# Mutational analysis of a nanobody designed against the head-to-tail stopper

The target is the head-to-tail stopper, a type of protein found where a bacteriophage's head joins its tail. The binder is a 113-residue nanobody, numbered sequentially rather than by an antibody convention.

Target sequence, possibly a single domain: MERIDEDTVTFVKIGKGGRSDRGIPQAVEESSEDVEWCSFQPLGVHYHVTDVSLPDATDRCLAPPVPAAIECKAGDKLTFHGVSHLVLGVRDHWDKGKLQHLTVITKRWEQ

Starting nanobody: DVQLVESGGGLVQPGGSLRLSCAASESSFSLYNMAWYRQGPGEQRELVAVINSRGKTRYADSVKGRFTISRDNAKNMVYLLMSNLRPEDTAVYYCNRLYGEPWGQGTQVTVSS

A model of the two together, with the target as the first chain:
Amino acid sequence: MERIDEDTVTFVKIGKGGRSDRGIPQAVEESSEDVEWCSFQPLGVHYHVTDVSLPDATDRCLAPPVPAAIECKAGDKLTFHGVSHLVLGVRDHWDKGKLQHLTVITKRWEQ
Amino acid sequence: DVQLVESGGGLVQPGGSLRLSCAASESSFSLYNMAWYRQGPGEQRELVAVINSRGKTRYADSVKGRFTISRDNAKNMVYLLMSNLRPEDTAVYYCNRLYGEPWGQGTQVTVSS
């Protein structure tokens, strides 16, 4: 396995403030923040199988509980090493009333 | 299925030093960010120090300059060298992957005169 040692992931908020020529709302990048000390992992390498509730998911990002990660939602984008990933869902991890980290489930941008 | 065994805890006087060890049983250990956490009496578990797979480190403000995390990937070991210990460092110390589960038994550090 290749060593991926930079644990910084860019969290990009996607909103619907843009409009097409016909006035239909469309996705726009509203903001982006770099979040350090993430763990970005392919799902099929370390964690195969029985817990896949999102069959299209390819990766997960474990992130510290900073505002950018806390506010992350399905439809947002993560960028890691120049590759875009669509956020499919976010799970909170609590221990004794304290938010410990977030797991962001993603899918690589389809081509 | 990584098993983590912490050791090296004990009773030490304020100002003393102690070196904690964490033995991992998994050969992919070198790919993970590793961390030391601690939980004091009646307190929540807190992150103390992190070392990434390349050896870059980060520390909680309360321990900066006093604690040093290190790793030996050939032996699947993580260490926490604690210097200039204070009574508030009294806690059970746990080793894990950063954001990892489950937790081991930990190793007790008691700083008391």

The target site includes an acidic N-terminal loop (Asp5, Glu6, Asp7), a largely nonpolar patch (Trp37, Leu62, Ala63, Pro64, His101) and a charged stretch from Asp95 to Lys98. All structures here are predicted, and each binding outcome is computed from them rather than measured.

Each mutant is built from and compared with the best design so far, called the template. Mutated positions always belong to the nanobody.

## 1. Asn33Met/Ser53His

Asn33 in CDR1 hydrogen-bonds to the target's Asp7, while Ser53 in CDR2 has no consistent partner. The mutant is predicted to strengthen binding and becomes the template.

In a shifted pose, Met33 lies against the target's Asp5, Glu6 and Trp37, and His53 hydrogen-bonds to Asp5. Framework Gln39 reaches target Lys96 and Arg45 pairs with target Asp95, although nanobody Arg54 loses its salt bridge to Glu6. Broader coverage of the loop may explain the gain, but neither mutation is isolated.

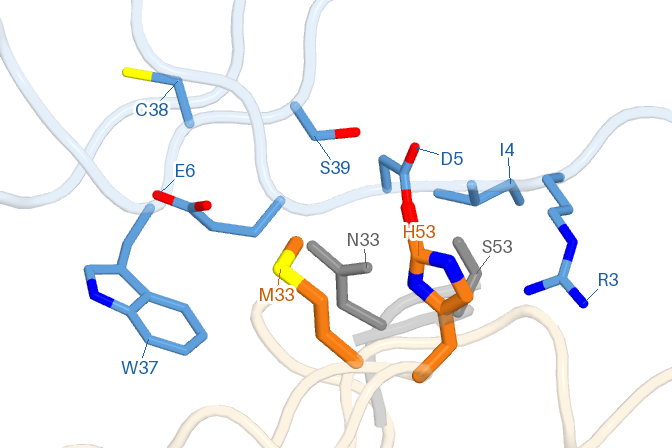
Asn33Met/Ser53His near target Asp5, Glu6 and Trp37, with old side chains gray, new ones orange and target residues blue. These views use one predicted model apiece and draw its polar contacts as dashes; a bond that most other predictions lack is treated as absent in the text.

## 2. Leu31Ala/Tyr99Asn

Leu31 in CDR1 touches the target's Met1 and Arg3. Tyr99 in CDR3 hydrogen-bonds to the backbone of target Trp37 and rests against Leu62, Ala63, Pro64 and His101. Predicted binding is far weaker, and the template stands.

No reliable binding mode emerges. Both side chains shrink, and asparagine probably cannot cover the patch as an aromatic ring does.

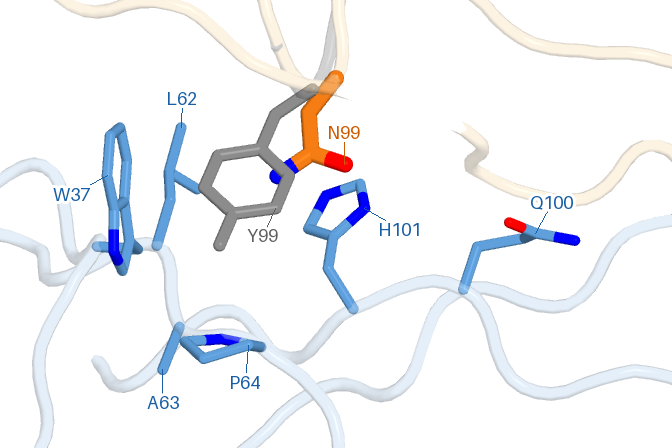
Tyr99Asn laid onto the template's pose, near target Trp37, Leu62, Pro64 and His101.

## 3. Leu31Asn/Met33Lys

Leu31 adjoins the target's Met1 and Arg3, and Met33 its Asp5, Glu6 and Trp37. The pair is predicted to be strongly deleterious and is discarded.

The nanobody's placement becomes uncertain. Lysine might seem suited to the acidic loop, but lost nonpolar contact could outweigh any attraction.

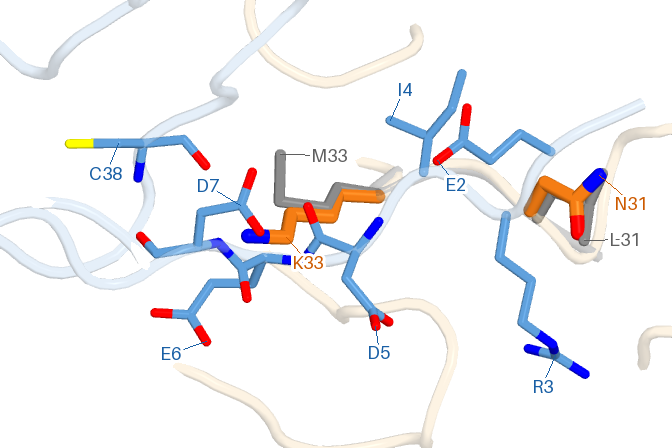
Leu31Asn/Met33Lys laid onto the template's pose, beside target residues Glu2 to Asp7.

## 4. Leu31Gln/Leu98Phe

Leu31 meets the target's Met1 and Arg3, whereas Leu98 in CDR3 only grazes its Trp37. This mutant is a much poorer predicted binder and is set aside.

The model gives no dependable arrangement, leaving the cause unclear. Phenylalanine may crowd Trp37, or this template may rely on Leu31, which mutants 2 and 3 also replace.

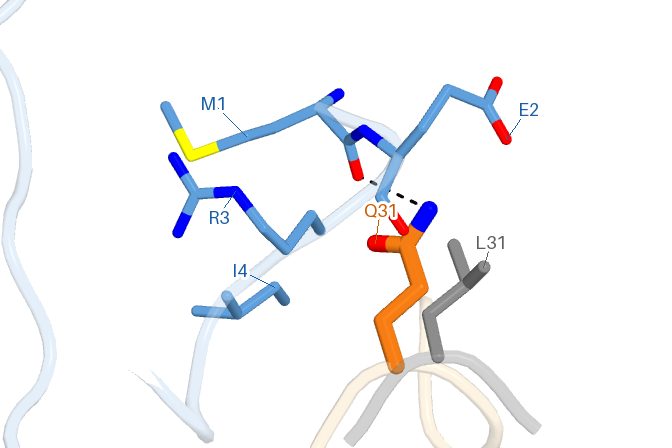
Leu31Gln beside target Met1, Glu2, Arg3 and Ile4.

## 5. Asn52Asp/Arg54Ile

In CDR2, Asn52 contacts the target's Trp37 and Arg54 forms a salt bridge with its Asp5. The mutations are predicted to destabilize the complex severely, so the template is kept.

No well-defined complex is found. Adding a negative charge while removing a positive one plausibly sets CDR2 against the acidic loop.

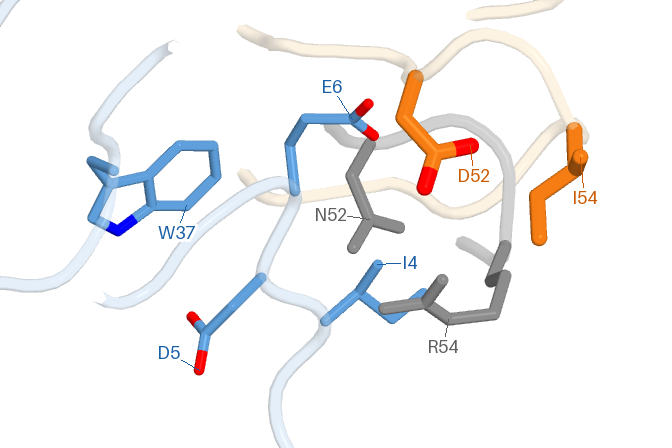
Asn52Asp/Arg54Ile near target Asp5, Glu6 and Trp37.

## 6. Val50Pro/Asn52Gly

Val50 and Asn52, both in CDR2, lie against the target's Trp37. The mutant is a better predicted binder and replaces the template.

Pro50 keeps that contact, Gly52 only brushes Glu6 and Trp37, and His53 loses its hydrogen bond to Asp5. The contacts do not explain the gain. Proline restricts the backbone and glycine frees it, so a more suitable CDR2 shape is one possibility.

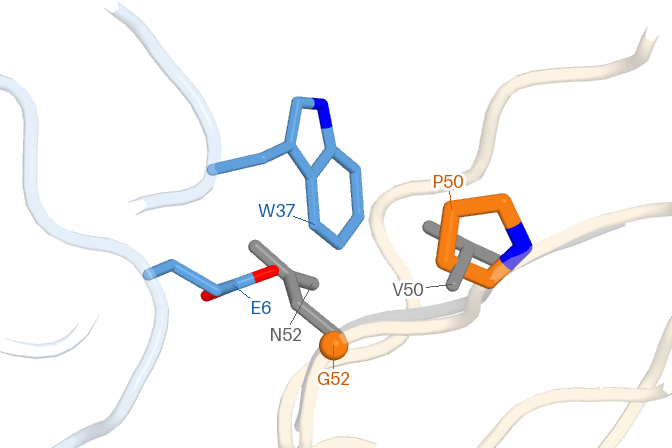
Val50Pro/Asn52Gly beside target Glu6 and Trp37.

## 7. Leu31Asp/His53Arg

Leu31 now makes only marginal contact with the target's Glu2 and Arg3, and His53 rests on its Ile4. Predicted binding is much stronger, and both mutations enter the template.

Asp31 has no lasting partner. Arg53 forms a salt bridge with target Asp7 and hydrogen-bonds to Asp5, including backbone to backbone. The backbones of nanobody Gly55 and Lys56 also bond to Asp5, while the Met33–Trp37 contact and Arg45–Asp95 salt bridge disappear. Arginine's fit to the acidic loop is the likelier cause, though it is not tested alone.

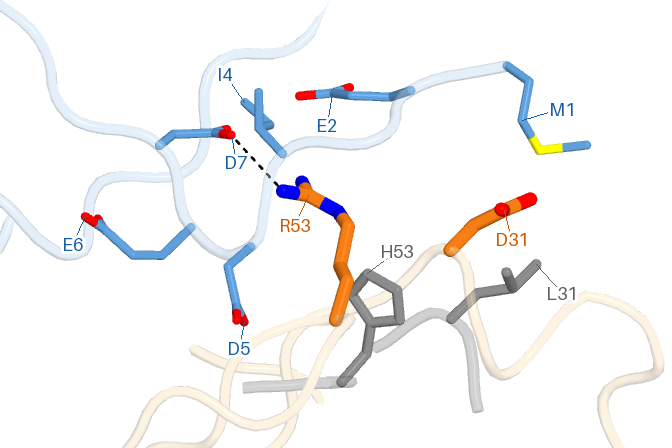
Leu31Asp/His53Arg near target Ile4, Asp5, Glu6 and Asp7.

## 8. Gly52Asn/Arg58Phe

Gly52 lightly touches the target's Asp5 and Trp37. Arg58 in CDR2 lies against Trp37 and pairs with target Glu36. The combination is predicted to weaken binding greatly and is not retained.

Both new residues contact Trp37, but phenylalanine cannot form the salt bridge, and nanobody Arg53 and Arg54 lose backbone hydrogen bonds to Asp5. A side chain at position 52 may disturb how CDR2 meets the loop.

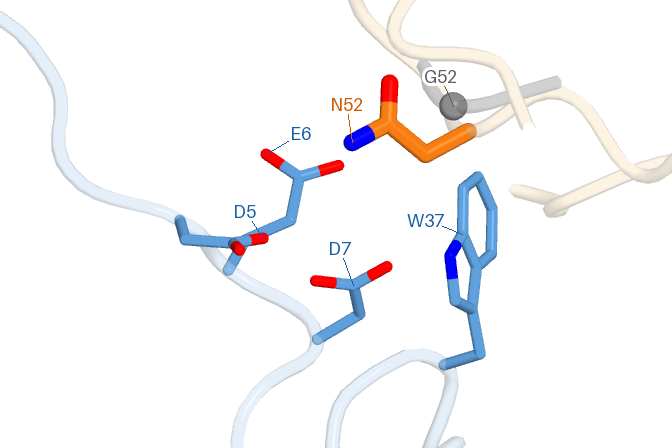
Gly52Asn near target Asp5, Glu6, Asp7 and Trp37.

## 9. Arg58Phe/Tyr99Leu

Arg58 engages the target's Glu36 and Trp37. Tyr99 bonds to the Trp37 backbone and covers the nonpolar patch, now including Cys38. The mutant is a far poorer predicted binder, leaving the template unchanged.

The nanobody adopts another pose, with Phe58 against target Trp94 and Gly97, and Leu99 against Pro67 and Ile70. Hydrophobicity alone apparently cannot replace the salt bridge and hydrogen bond.

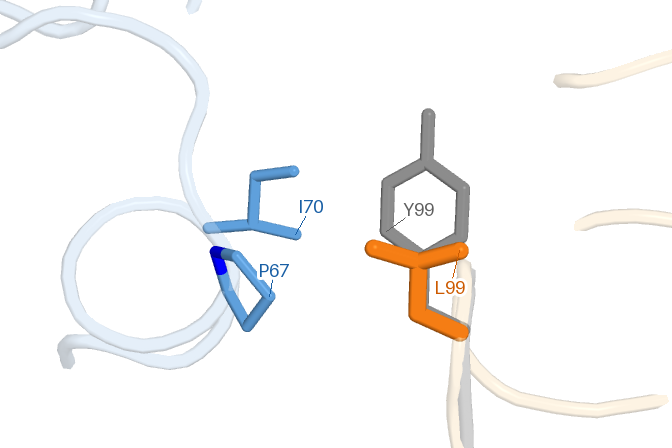
Tyr99Leu near target Pro67 and Ile70, with the template laid onto the new pose.

## 10. Arg58Leu/Tyr99Glu

Arg58 and Tyr99 both engage the target's Trp37, the former also reaching Glu36 and the latter the adjoining patch. These replacements are predicted to be highly deleterious and are dropped.

In a different pose, Leu58 meets target Ile70 and Asp92, and Glu99 finds no stable partner. A carboxylate probably suits the nonpolar patch poorly, and leucine cannot pair with Glu36.

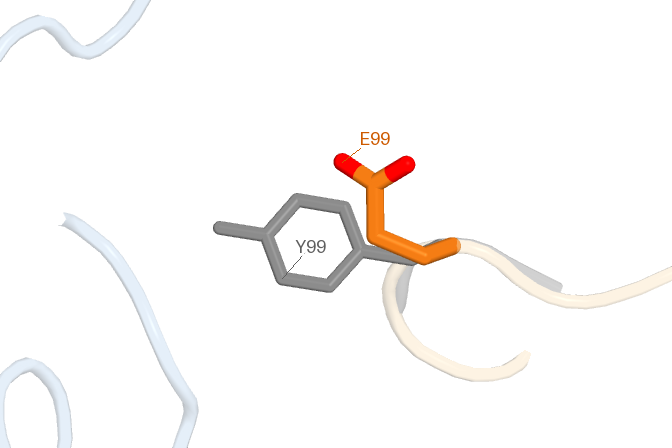
Tyr99Glu with the template laid onto the new pose and no target residue close enough to draw.

## 11. Asp31Asn/Tyr99Val

Asp31 has no persistent target contact, whereas Tyr99 spans the patch beside target Trp37. The mutations are predicted to destabilize the complex markedly, and the template remains.

The nanobody relocates, bringing Asn31 to target Lys73 and Val99 to Pro67, Ile70 and Glu71. Since Asp31 has no contact to lose, suspicion falls on valine, which is short and has no hydrogen-bonding side chain.

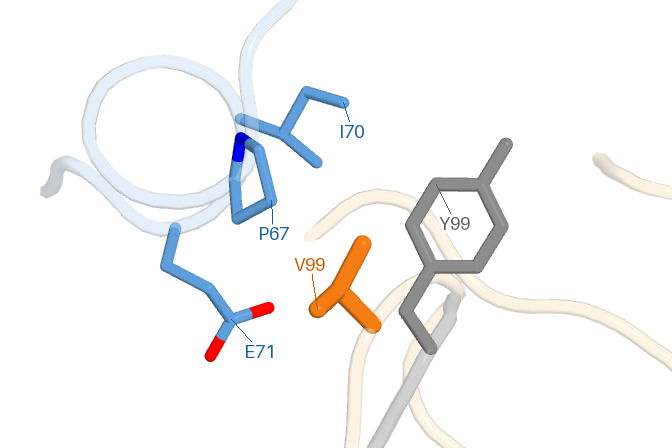
Tyr99Val near target Pro67, Ile70 and Glu71, with the template laid onto the new pose.

## 12. Arg54Lys/Leu98Val

Arg54 lies against the target's Asp5 and bonds to it through its backbone, while Leu98 contacts target Trp37. Predicted binding is much weaker, so neither mutation is kept.

Neither new residue holds a target contact, and nanobody Arg53 loses its Asp7 salt bridge and its bond to the Asp5 backbone. Preserving charge and hydrophobicity is not enough here, suggesting that side-chain shape and reach matter.

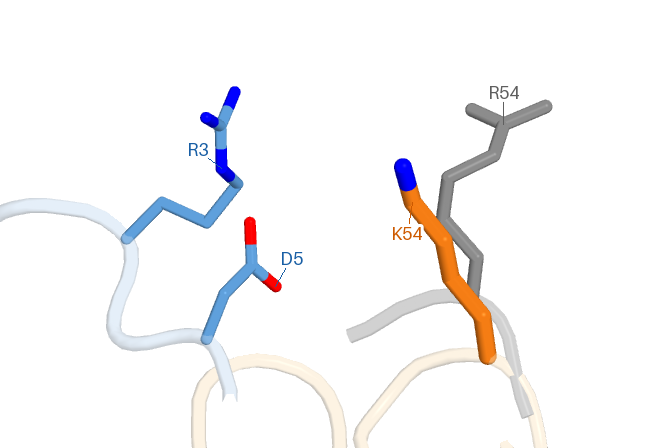
Arg54Lys beside target Arg3 and Asp5.

## 13. Asp31Leu/Gly52Ser

Asp31 lacks a regular partner, and Gly52 skims the target's Asp5 and Trp37. The mutant is predicted to weaken binding sharply and is not carried forward.

Leu31 gains no steady contact. Ser52 hydrogen-bonds to Asp5 and touches Trp37, but nanobody Arg53 and Gly55 each lose a backbone bond to Asp5. Even a small side chain may therefore disrupt more than it adds.

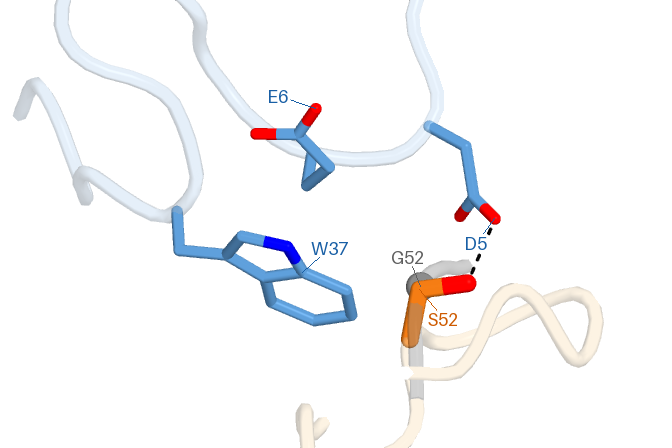
Gly52Ser near target Asp5, Glu6 and Trp37.

## 14. Pro50Val/Gly52Asn

Pro50 rests on the target's Trp37, and Gly52 lies at the edge of Asp5 and Trp37. Restoring the starting residues is predicted to be strongly deleterious, and the template holds.

Val50 and Asn52 both contact Trp37, and the Met33–Trp37 and Arg45–Asp95 interactions return. However, Arg53 loses its backbone bonds to target Asp5 and its salt bridge to Asp7. Proline and glycine together appear to position this arginine.

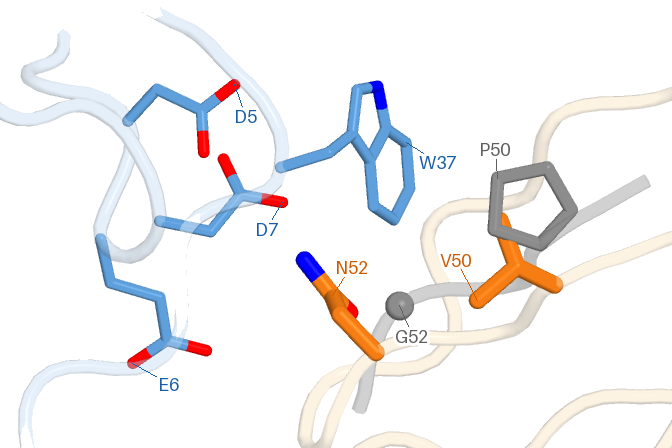
Pro50Val/Gly52Asn near target Asp5, Asp7 and Trp37.

## 15. Gly52Ser/Tyr99Gln

Gly52 sits just within reach of the target's Asp5 and Trp37, and Tyr99 occupies the nonpolar patch. This mutant is a much poorer predicted binder and is discarded.

Its position on the target is unresolved. Glutamine can hydrogen-bond but offers no ring, and serine may disturb CDR2 as well.

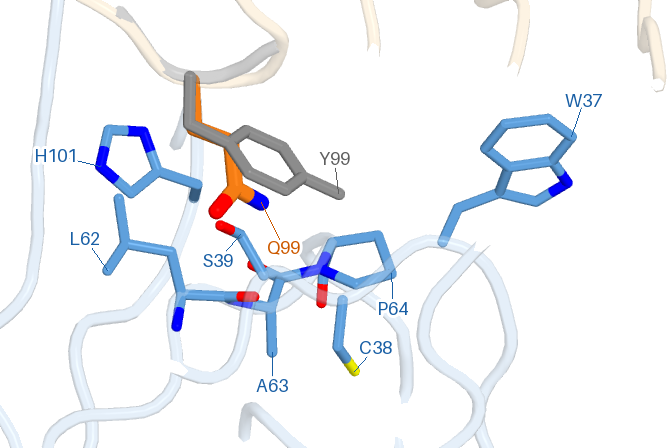
Tyr99Gln laid onto the template's pose, near target Trp37, Leu62, Pro64 and His101.

## 16. Arg53Asn/Lys56Trp

Both CDR2 residues hydrogen-bond to the target's Asp5 through their backbones. Arg53 also pairs with Asp7, while Lys56 pairs with Glu6 and Glu36 and touches Trp37. The mutations are predicted to destabilize the complex greatly, so the template is retained.

The pose changes, with the Asn53 backbone bonding to target Glu71 and Trp56 lying against Glu71 and Lys73. Removing both positive charges probably releases the acidic loop.

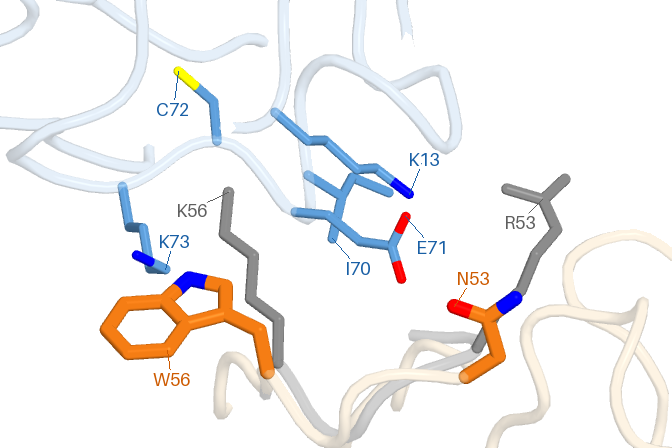
Arg53Asn/Lys56Trp near target Glu71 and Lys73, with the template laid onto the new pose.

## 17. Gly52Lys/Tyr99Trp

Gly52 makes slight contact with the target's Asp5 and Trp37, and Tyr99 bonds to the Trp37 backbone while covering the patch. Predicted binding is weaker, and the template stays.

Trp99 preserves the hydrogen bond and the patch contacts except Cys38. Lys52 forms salt bridges with target Asp5, Asp7 and Glu36, yet Arg53 again loses its bond to the Asp5 backbone. The retained aromatic character and added salt bridges may explain why this loss is milder than in the other mutants of Gly52 or Tyr99.

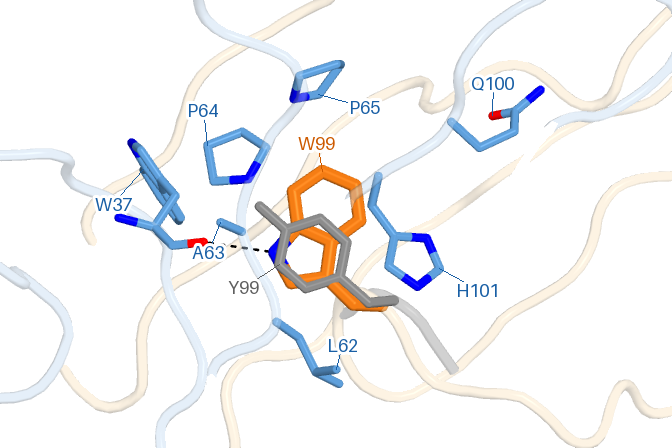
Tyr99Trp near target Trp37, Leu62, Ala63, Pro64 and His101.

## The final design and the target's preferences

The best design is mutant 7, a far better predicted binder than the starting nanobody, with a confidently modelled interface. It carries Leu31Asp/Asn33Met/Val50Pro/Asn52Gly/Ser53Arg.

Final nanobody: DVQLVESGGGLVQPGGSLRLSCAASESSFSDYMMAWYRQGPGEQRELVAPIGRRGKTRYADSVKGRFTISRDNAKNMVYLLMSNLRPEDTAVYYCNRLYGEPWGQGTQVTVSS

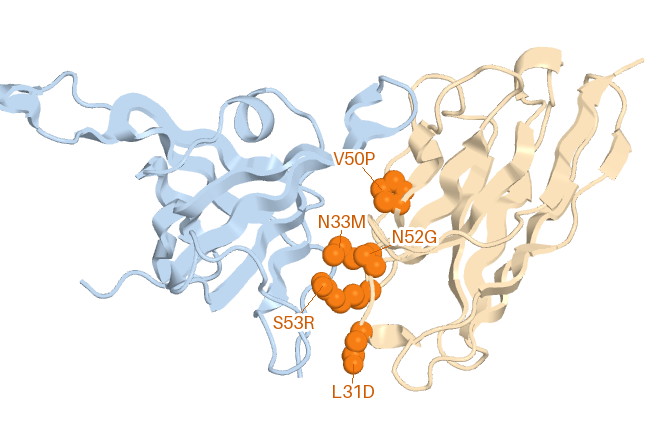
The final complex, with the target pale blue, the nanobody pale orange and side chains that differ from the start as orange spheres.

Because mutations come in pairs, individual preferences are inferences. The predictions favor a basic CDR2, with Arg53 facing target Asp7, Lys56 facing Glu6 and Glu36, and Arg58 facing Glu36. The backbone of nanobody residues 53 to 56, including Arg54, wraps target Asp5, apparently helped by Pro50 and Gly52.

They also favor an aromatic hydrogen-bond donor at position 99, preferably tyrosine, to cover the nonpolar patch and reach the target's Trp37 backbone. Nonpolar Pro50 and Leu98 flank Trp37, Met33 rests on target Glu6 and Ser39, and framework Gln44 and Arg45 engage target Lys96, Lys98 and Gln100. Position 31 needs no steady contact in this design.

The predictions disfavor nonaromatic residues at position 99, loss of positive charge from CDR2, and a side chain in place of Gly52. New contacts appear not to repay the loss of the backbone hydrogen bonds to the target's Asp5.